Student: The target is an HTH cro/C1-type domain-containing protein from Chitinophagaceae, with this sequence: MPRRKVIRPDIAINRIKGALADSGKTIGELEEHFGVAHSTVSYWVNNKIQPDVYTFYAIAEWLDIDIKDLFHSTKDKKHAAKKP

The starting minibinder is: SERAERLIRRVERVINRRSSPKDFEKVSNSAIELFDEEEGLTEEQKEDILDFLQEYINASLNGDYDSAKEALKEFLEILEEIAA

Backbone model:
Amino acid sequence: MPRRKVIRPDIAINRIKGALADSGKTIGELEEHFGVAHSTVSYWVNNKIQPDVYTFYAIAEWLDIDIKDLFHSTKDKKHAAKKP
Amino acid sequence: SERAERLIRRVERVINRRSSPKDFEKVSNSAIELFDEEEGLTEEQKEDILDFLQEYINASLNGDYDSAKEALKEFLEILEEIAA
Repeated sequence: MPRRKVIRPDIAINRIKGALADSGKTIGELEEHFGVAHSTVSYWVNNKIQPDVYTFYAIAEWLDIDIKDLFHSTKDKKHAAKKP
Repeated sequence: SERAERLIRRVERVINRRSSPKDFEKVSNSAIELFDEEEGLTEEQKEDILDFLQEYINASLNGDYDSAKEALKEFLEILEEIAA
């Protein structure tokens, strides 16, 4: 079976950790809400792996935020929303 | 490697029965430990472990047990390469 797939980018894609902090939630609360091991959530917040789109949507709903706020910008904006 | 061989046995047991939340946690944690601690992994092997983790976790969270089992079968092939 070919192993060809979209290349995993060498940059942080999600900002789940930042979104949790902005919402006053902890990593432990995310673990409990989704029934997911601490090590899995650690890998999500450190961008080692990504949840699927459905899980991103569920996280945004749980935090009561826009789903786009779970992601880093792929471009600079002239307003001070700076990303590395 | 001893870690890869232990994980092979764990995965084989899980494949032969219906997954439980405890099985999901144990497999995910063991695969993360392999990624973090196993020496001598090639970059391709590291990517293979991350691809497995992403696929297995997402399938499990969606209740897609057929896809989770297929991910486990593919992971056995990866583990046998690491152990060889």

Tutor: All structures and binding effects here are inferred by computation, not observed in experiments.

Student: What does the replacement E44R do?

Tutor: Predicted binding is about the same. Glu44, in the binder's third helix, forms a salt bridge with target Arg3, while arginine finds no lasting partner. That bridge appears dispensable. The starting design remains the template, the leading design on which each candidate is built and against which it is judged.

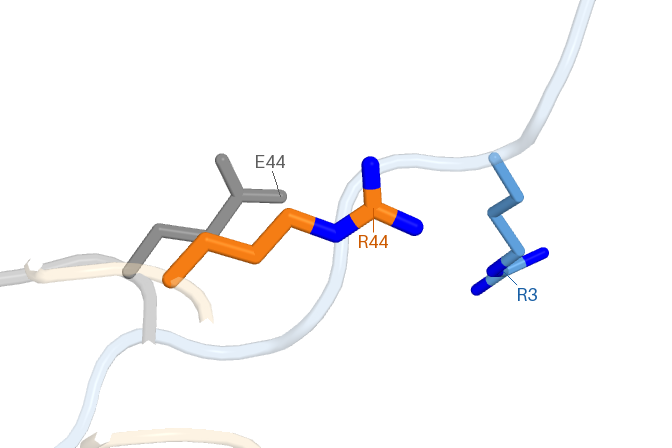
E44R near target Arg3, with the old side chain gray, the new one orange and target residues blue. These views use one predicted model apiece and draw its polar contacts as dashes; the description keeps to bonds found in a majority of the models.

Student: And F35M?

Tutor: The predicted effect is neutral. Methionine rests against target Tyr43, as Phe35 does from the binder's second helix, so a flexible nonpolar chain seems an adequate substitute. Elsewhere, binder Phe24 reaches target Val36, and binder Gln54 stops nestling against target Gln50. The template stays.

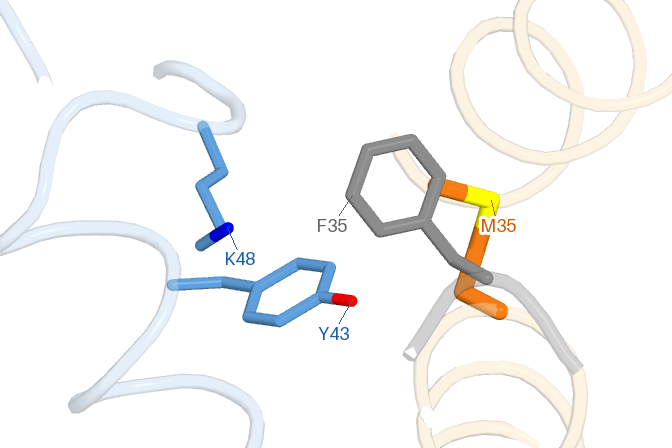
F35M with target Tyr43 and Lys48.

Student: How about F35Y?

Tutor: This candidate is predicted to bind about as tightly as the template and is not kept. Tyrosine preserves the ring and its contact with target Tyr43, and the added hydroxyl brings no evident benefit.

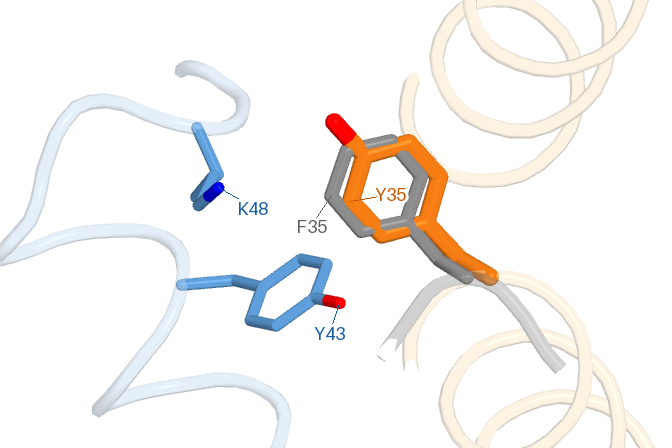
F35Y beside target Tyr43 and Lys48.

Student: What happens with F35H+D51A?

Tutor: The pair is predicted to bind more weakly. Histidine trades phenylalanine's nonpolar contact with target Tyr43 for a hydrogen bond. In the binder's third helix, alanine gives up Asp51's salt bridge to target Arg8. Losing that charge pairing is a plausible cost, but the replacements come together, so neither can be singled out.

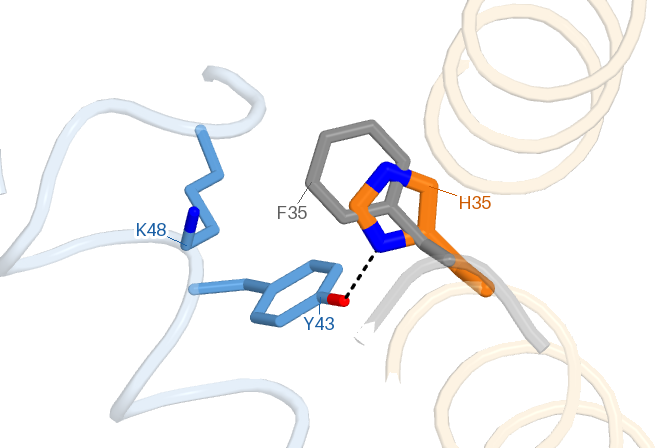
F35H with target Tyr43 and Lys48.

Student: What about I32Q+E47V?

Tutor: The predicted effect is strongly negative, and no reliable binding arrangement emerges. In the template, Ile32 of the second helix lies against target Ser39 and Tyr43, and Glu47 of the third pairs with target Arg8. Making the former polar and the latter uncharged could each hurt.

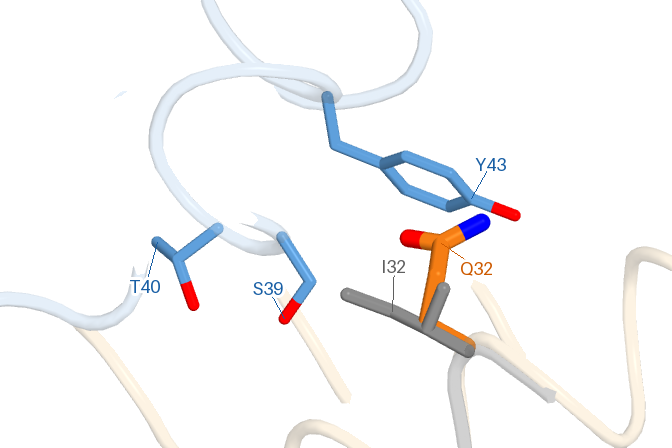
I32Q laid onto the template's pose, with target Ser39, Thr40 and Tyr43.

Student: How does E44D fare?

Tutor: No real change in binding is predicted. Aspartate retains the negative charge but is shorter, and the bridge to target Arg3 lapses, again without apparent cost. The template keeps Glu44.

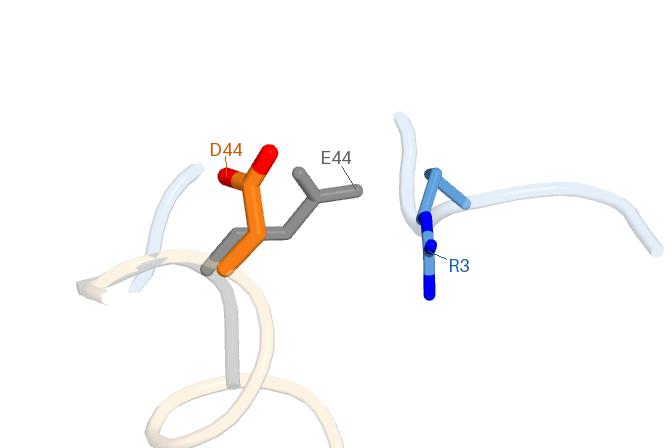
E44D and target Arg3.

Student: And E47K+N58Q?

Tutor: This candidate is predicted to bind far more weakly, with its placement uncertain. Lysine puts a positive charge where Glu47 pairs with target Arg8. Glutamine lengthens Asn58, which in the third helix touches target Pro51 and Asp52 and hydrogen-bonds to the latter's backbone. Charge repulsion or a misplaced amide could be responsible, or both.

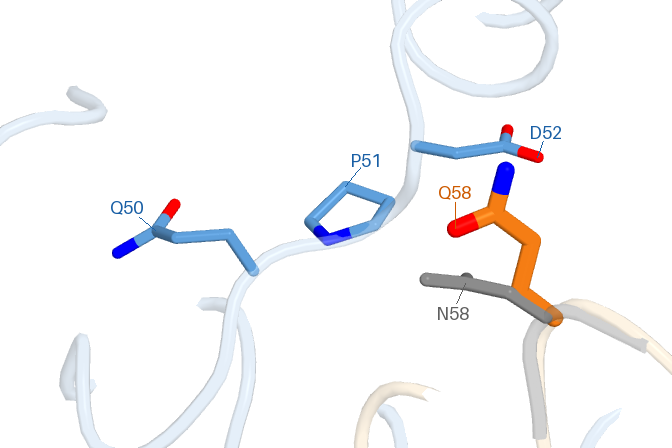
N58Q overlaid on the template's pose, with target Gln50, Pro51 and Asp52.

Student: What does E44K give?

Tutor: Predicted binding is essentially unchanged, and so is the template. Lysine has no persistent contact with the target. Arginine, aspartate and lysine all forfeit the bridge to target Arg3 without penalty, suggesting that charge here matters little.

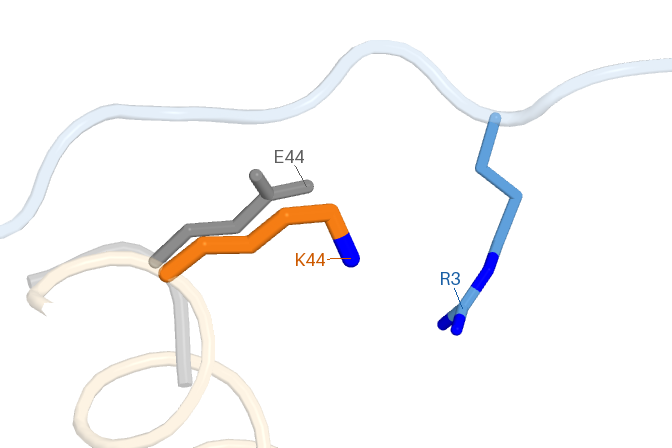
E44K near target Arg3.

Student: What is the effect of L50Y?

Tutor: It is predicted to be strongly negative. Leu50, in the binder's third helix, fits against target Arg8, Tyr43 and Ile49. With tyrosine, the complex cannot be modelled with confidence. A large, rigid ring with a polar tip probably does not fit the space leucine fills.

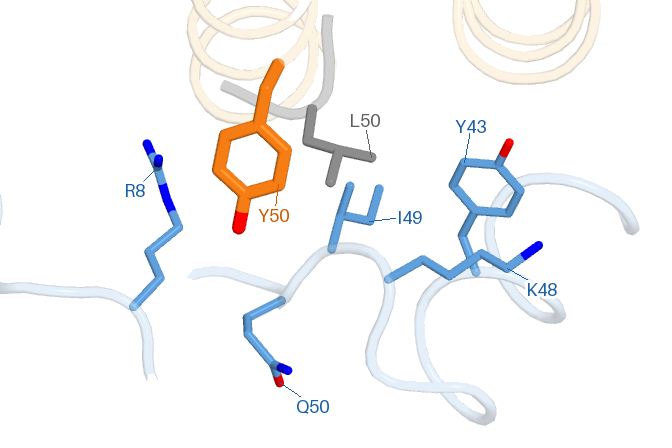
L50Y among target Arg8, Tyr43, Lys48, Ile49 and Gln50.

Student: And D48V+L50F?

Tutor: Much weaker binding is predicted, again without a dependable pose. Valine removes the charge with which Asp48, in the third helix, pairs with target Arg3, while phenylalanine puts another ring in Leu50's place. Crowding would agree with the tyrosine result, though the lost salt bridge may contribute.

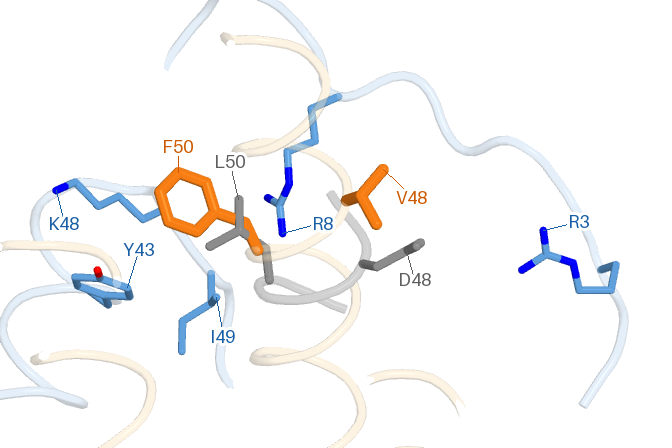
L50F and D48V with target Arg3, Arg8, Tyr43, Lys48 and Ile49.

Student: How does F35R+L61F turn out?

Tutor: It is predicted to bind more weakly. Arg35 touches and hydrogen-bonds to target Tyr43, but brings a positive charge close to target Lys48. Phe61, in the third helix, meets target Val36 and Trp44 just as leucine does. Binder Leu50 and Leu53 both lose touch with target Ile49. Repulsion or added bulk might explain the decline, and this pair cannot separate them.

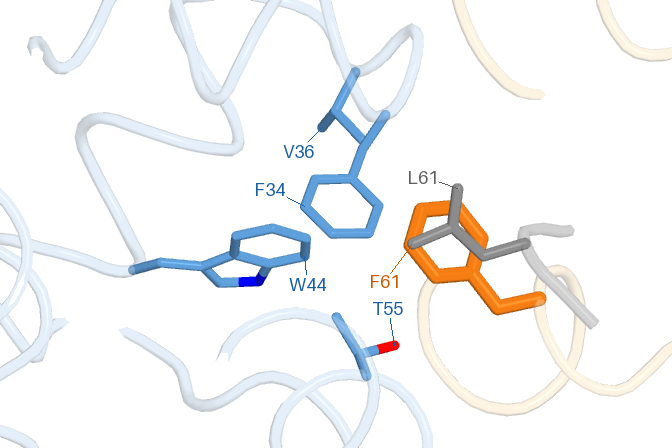
L61F with target Phe34, Val36, Trp44 and Thr55.

Student: What about L50I?

Tutor: The predicted effect is negative. Isoleucine keeps the contact with target Ile49 but misses Arg8 and Tyr43. Binder Leu53 also parts from target Ile49, and binder Gln54 no longer lies snugly against target Gln50. Isoleucine is leucine's size but branches closer to the backbone, so shape seems to matter here as well as greasiness.

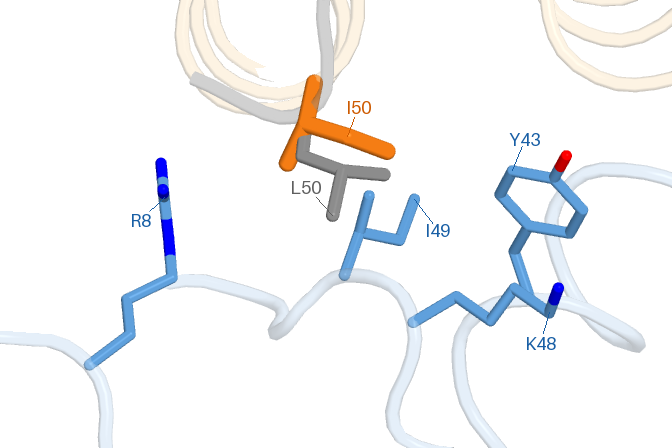
L50I with target Arg8, Tyr43, Lys48 and Ile49.

Student: What does N29D do?

Tutor: This candidate is predicted to bind more tightly and becomes the template. In the binder's second helix, aspartate hydrogen-bonds to target Ser39 as asparagine does, while binder Leu50 and Leu53 lose contact with target Ile49. The contacts alone do not explain the gain. A charged acceptor may make a stronger hydrogen bond, and may suit a target rich in lysine and arginine.

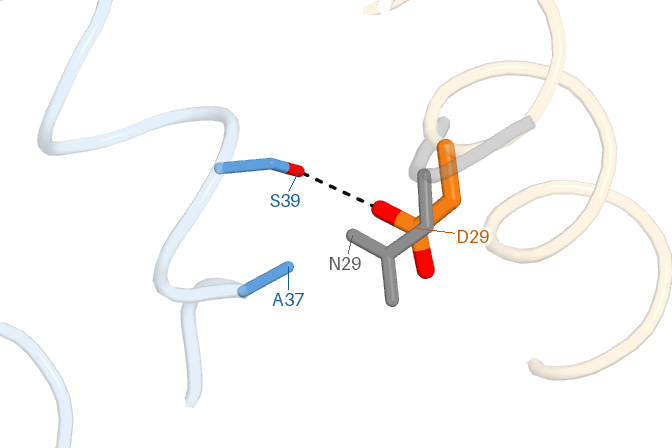
N29D beside target Ala37 and Ser39.

Student: And I32F+D48R?

Tutor: Against the new template, the predicted effect is negative. Phe32 touches target Thr40 as well as Ser39 and Tyr43, and binder Leu50 regains target Ile49. However, binder Asp29 loses its hydrogen bond to Ser39, and binder Glu25 and Asp36 ease away from target Ala37 and Tyr43, respectively. Position 48 has no lasting contact in either this template or the candidate. The ring may displace its neighbors, though the charge reversal could also count.

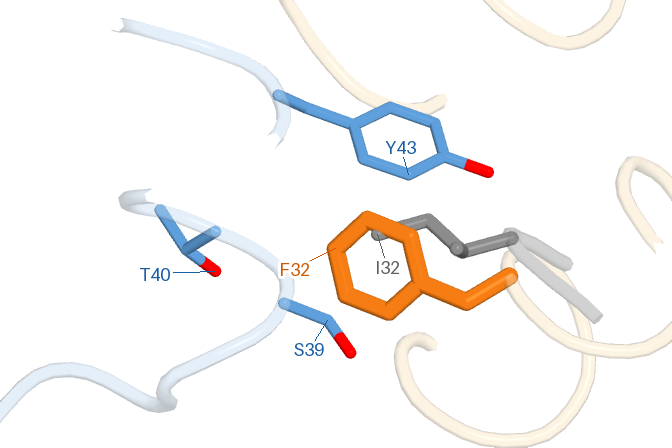
I32F with target Ser39, Thr40 and Tyr43.

Student: What comes of I57P?

Tutor: It is predicted to bind far more weakly. Proline still touches target Thr40, as Ile57 does, but the surrounding interface shifts. Binder Phe35 loses a contact it has in this template with target Lys48, and Leu50 loses target Tyr43. New contacts with target Ala37, Ile49 and Thr55 do not compensate. Proline lacks a backbone NH and probably distorts the third helix, which carries much of the interface.

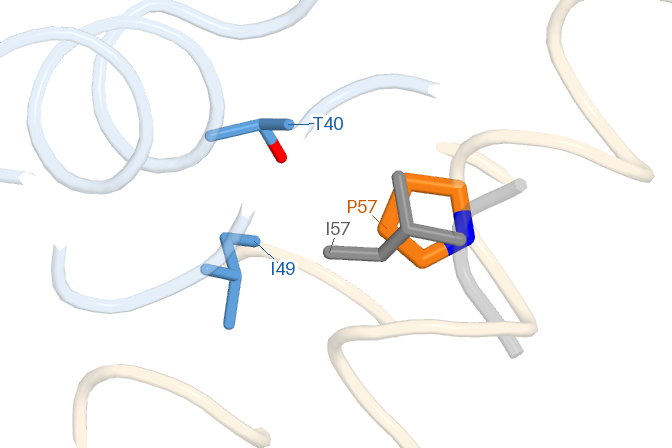
I57P with target Thr40 and Ile49.

Student: How about A71V?

Tutor: The predicted effect is neutral, so Ala71 stays. This position is in the binder's fourth helix, and neither residue consistently reaches the target. Binder Leu53 regains target Ile49, to no apparent advantage.

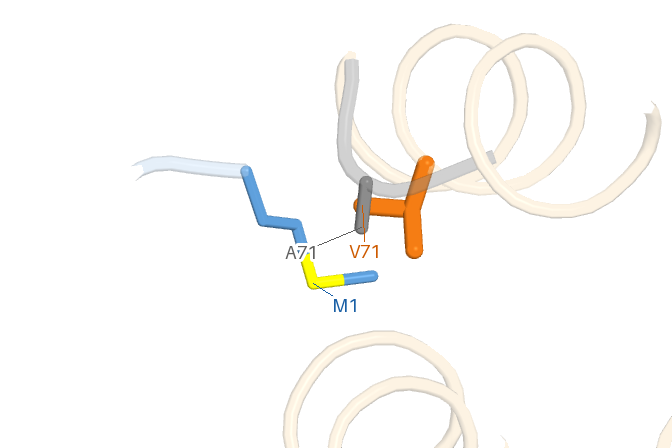
A71V with target Met1.

Student: What happens with F35H+A59L?

Tutor: Tighter binding is predicted, and both replacements enter the template. Phe35 lies against target Tyr43 and Lys48, whereas histidine hydrogen-bonds to Tyr43. Position 59, in the third helix, makes no regular target contact as alanine or leucine, so any benefit from it is probably indirect, perhaps through the binder's own fold. Neither replacement is tested alone, so the credit belongs to the pair. Histidine's earlier setback comes with D51A, which makes that lost bridge to Arg8 more suspect, although the templates differ too.

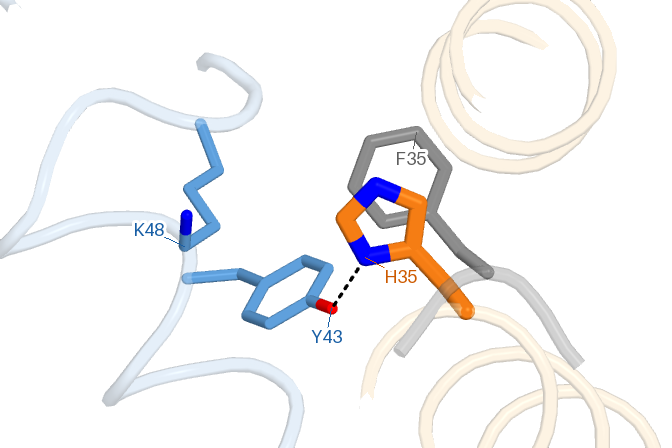
F35H beside target Tyr43 and Lys48.

Student: And I32R?

Tutor: The predicted effect is strongly negative. Arginine still lies against target Ser39 and Tyr43, while binder Leu50 loses contact with target Arg8. That small shift hardly explains so large a drop. A long, positively charged chain may be costly to enclose where compact, nonpolar isoleucine sits.

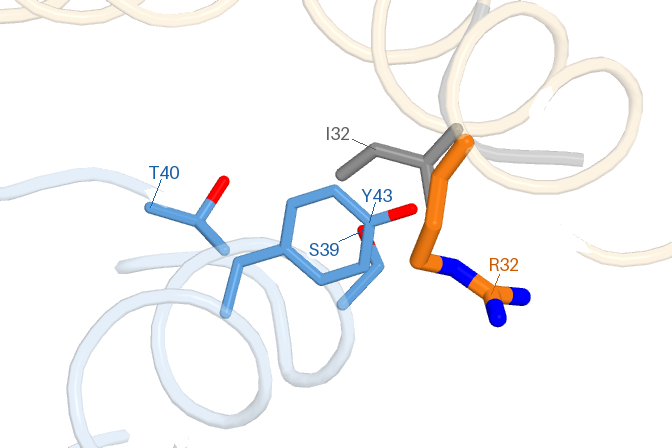
I32R with target Ser39, Thr40 and Tyr43.

Student: What does D29W do?

Tutor: The candidate is predicted to bind more weakly. Tryptophan only grazes target Ala37 and Ser39, giving up aspartate's hydrogen bond to Ser39, and binder Glu25 loses contact with Ala37. This spot seems to prefer a small polar partner to a bulky ring.

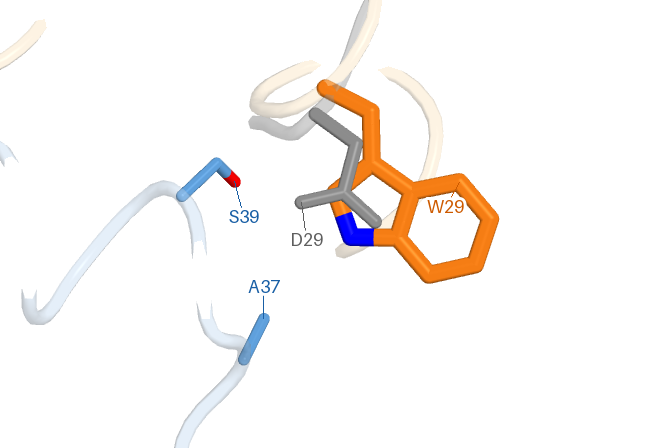
D29W near target Ala37 and Ser39.

Student: Which design comes out best overall?

Tutor: The template carrying N29D+F35H+A59L. It is predicted to bind far more tightly than the starting design, and its interface is modelled with confidence. Its sequence is: SERAERLIRRVERVINRRSSPKDFEKVSDSAIELHDEEEGLTEEQKEDILDFLQEYINLSLNGDYDSAKEALKEFLEILEEIAA

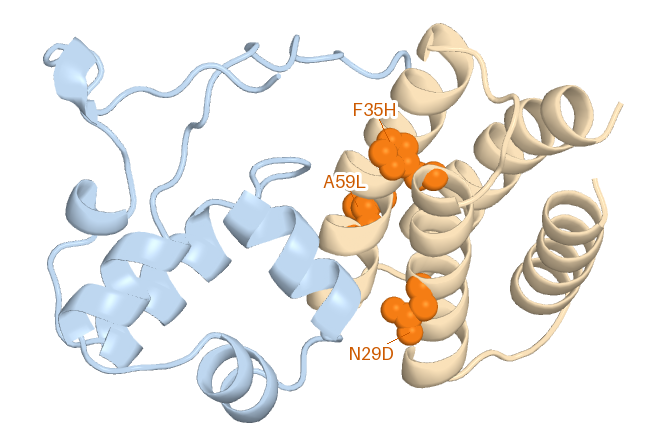
The whole final complex, with the target pale blue, the binder pale orange and side chains that differ from the start as orange spheres.

Student: So what does this target want from a binder?

Tutor: The predictions favor closely fitting nonpolar side chains from the second and third helices, bordered by acidic and polar ones. Binder Ile32 and Leu50 flank target Tyr43, and every candidate altering either is predicted to bind more weakly. Binder Leu53 also meets Tyr43, Ile57 meets target Thr40, and Leu61 meets target Val36 and Trp44.

Among polar contacts, the predictions favor aspartate at binder position 29, facing target Ser39. They also support keeping Glu47 and Asp51 for target Arg8, with Asp51 reaching Lys5 too, and Asn58 for the backbone of target Gln50 and Asp52, though these three are only changed in pairs. Binder Asp36, Gln54 and Asn62 add hydrogen bonds whose worth is untested. Position 35 accepts phenylalanine, methionine or tyrosine against Tyr43, and histidine is favored together with Leu59. Position 44 tolerates either charge.

The predictions argue against rings or isoleucine at 50, arginine at 32, tryptophan at 29 and proline at 57. Less certainly, they discourage removing the acids facing target Arg8 or placing a positive charge beside target Lys48.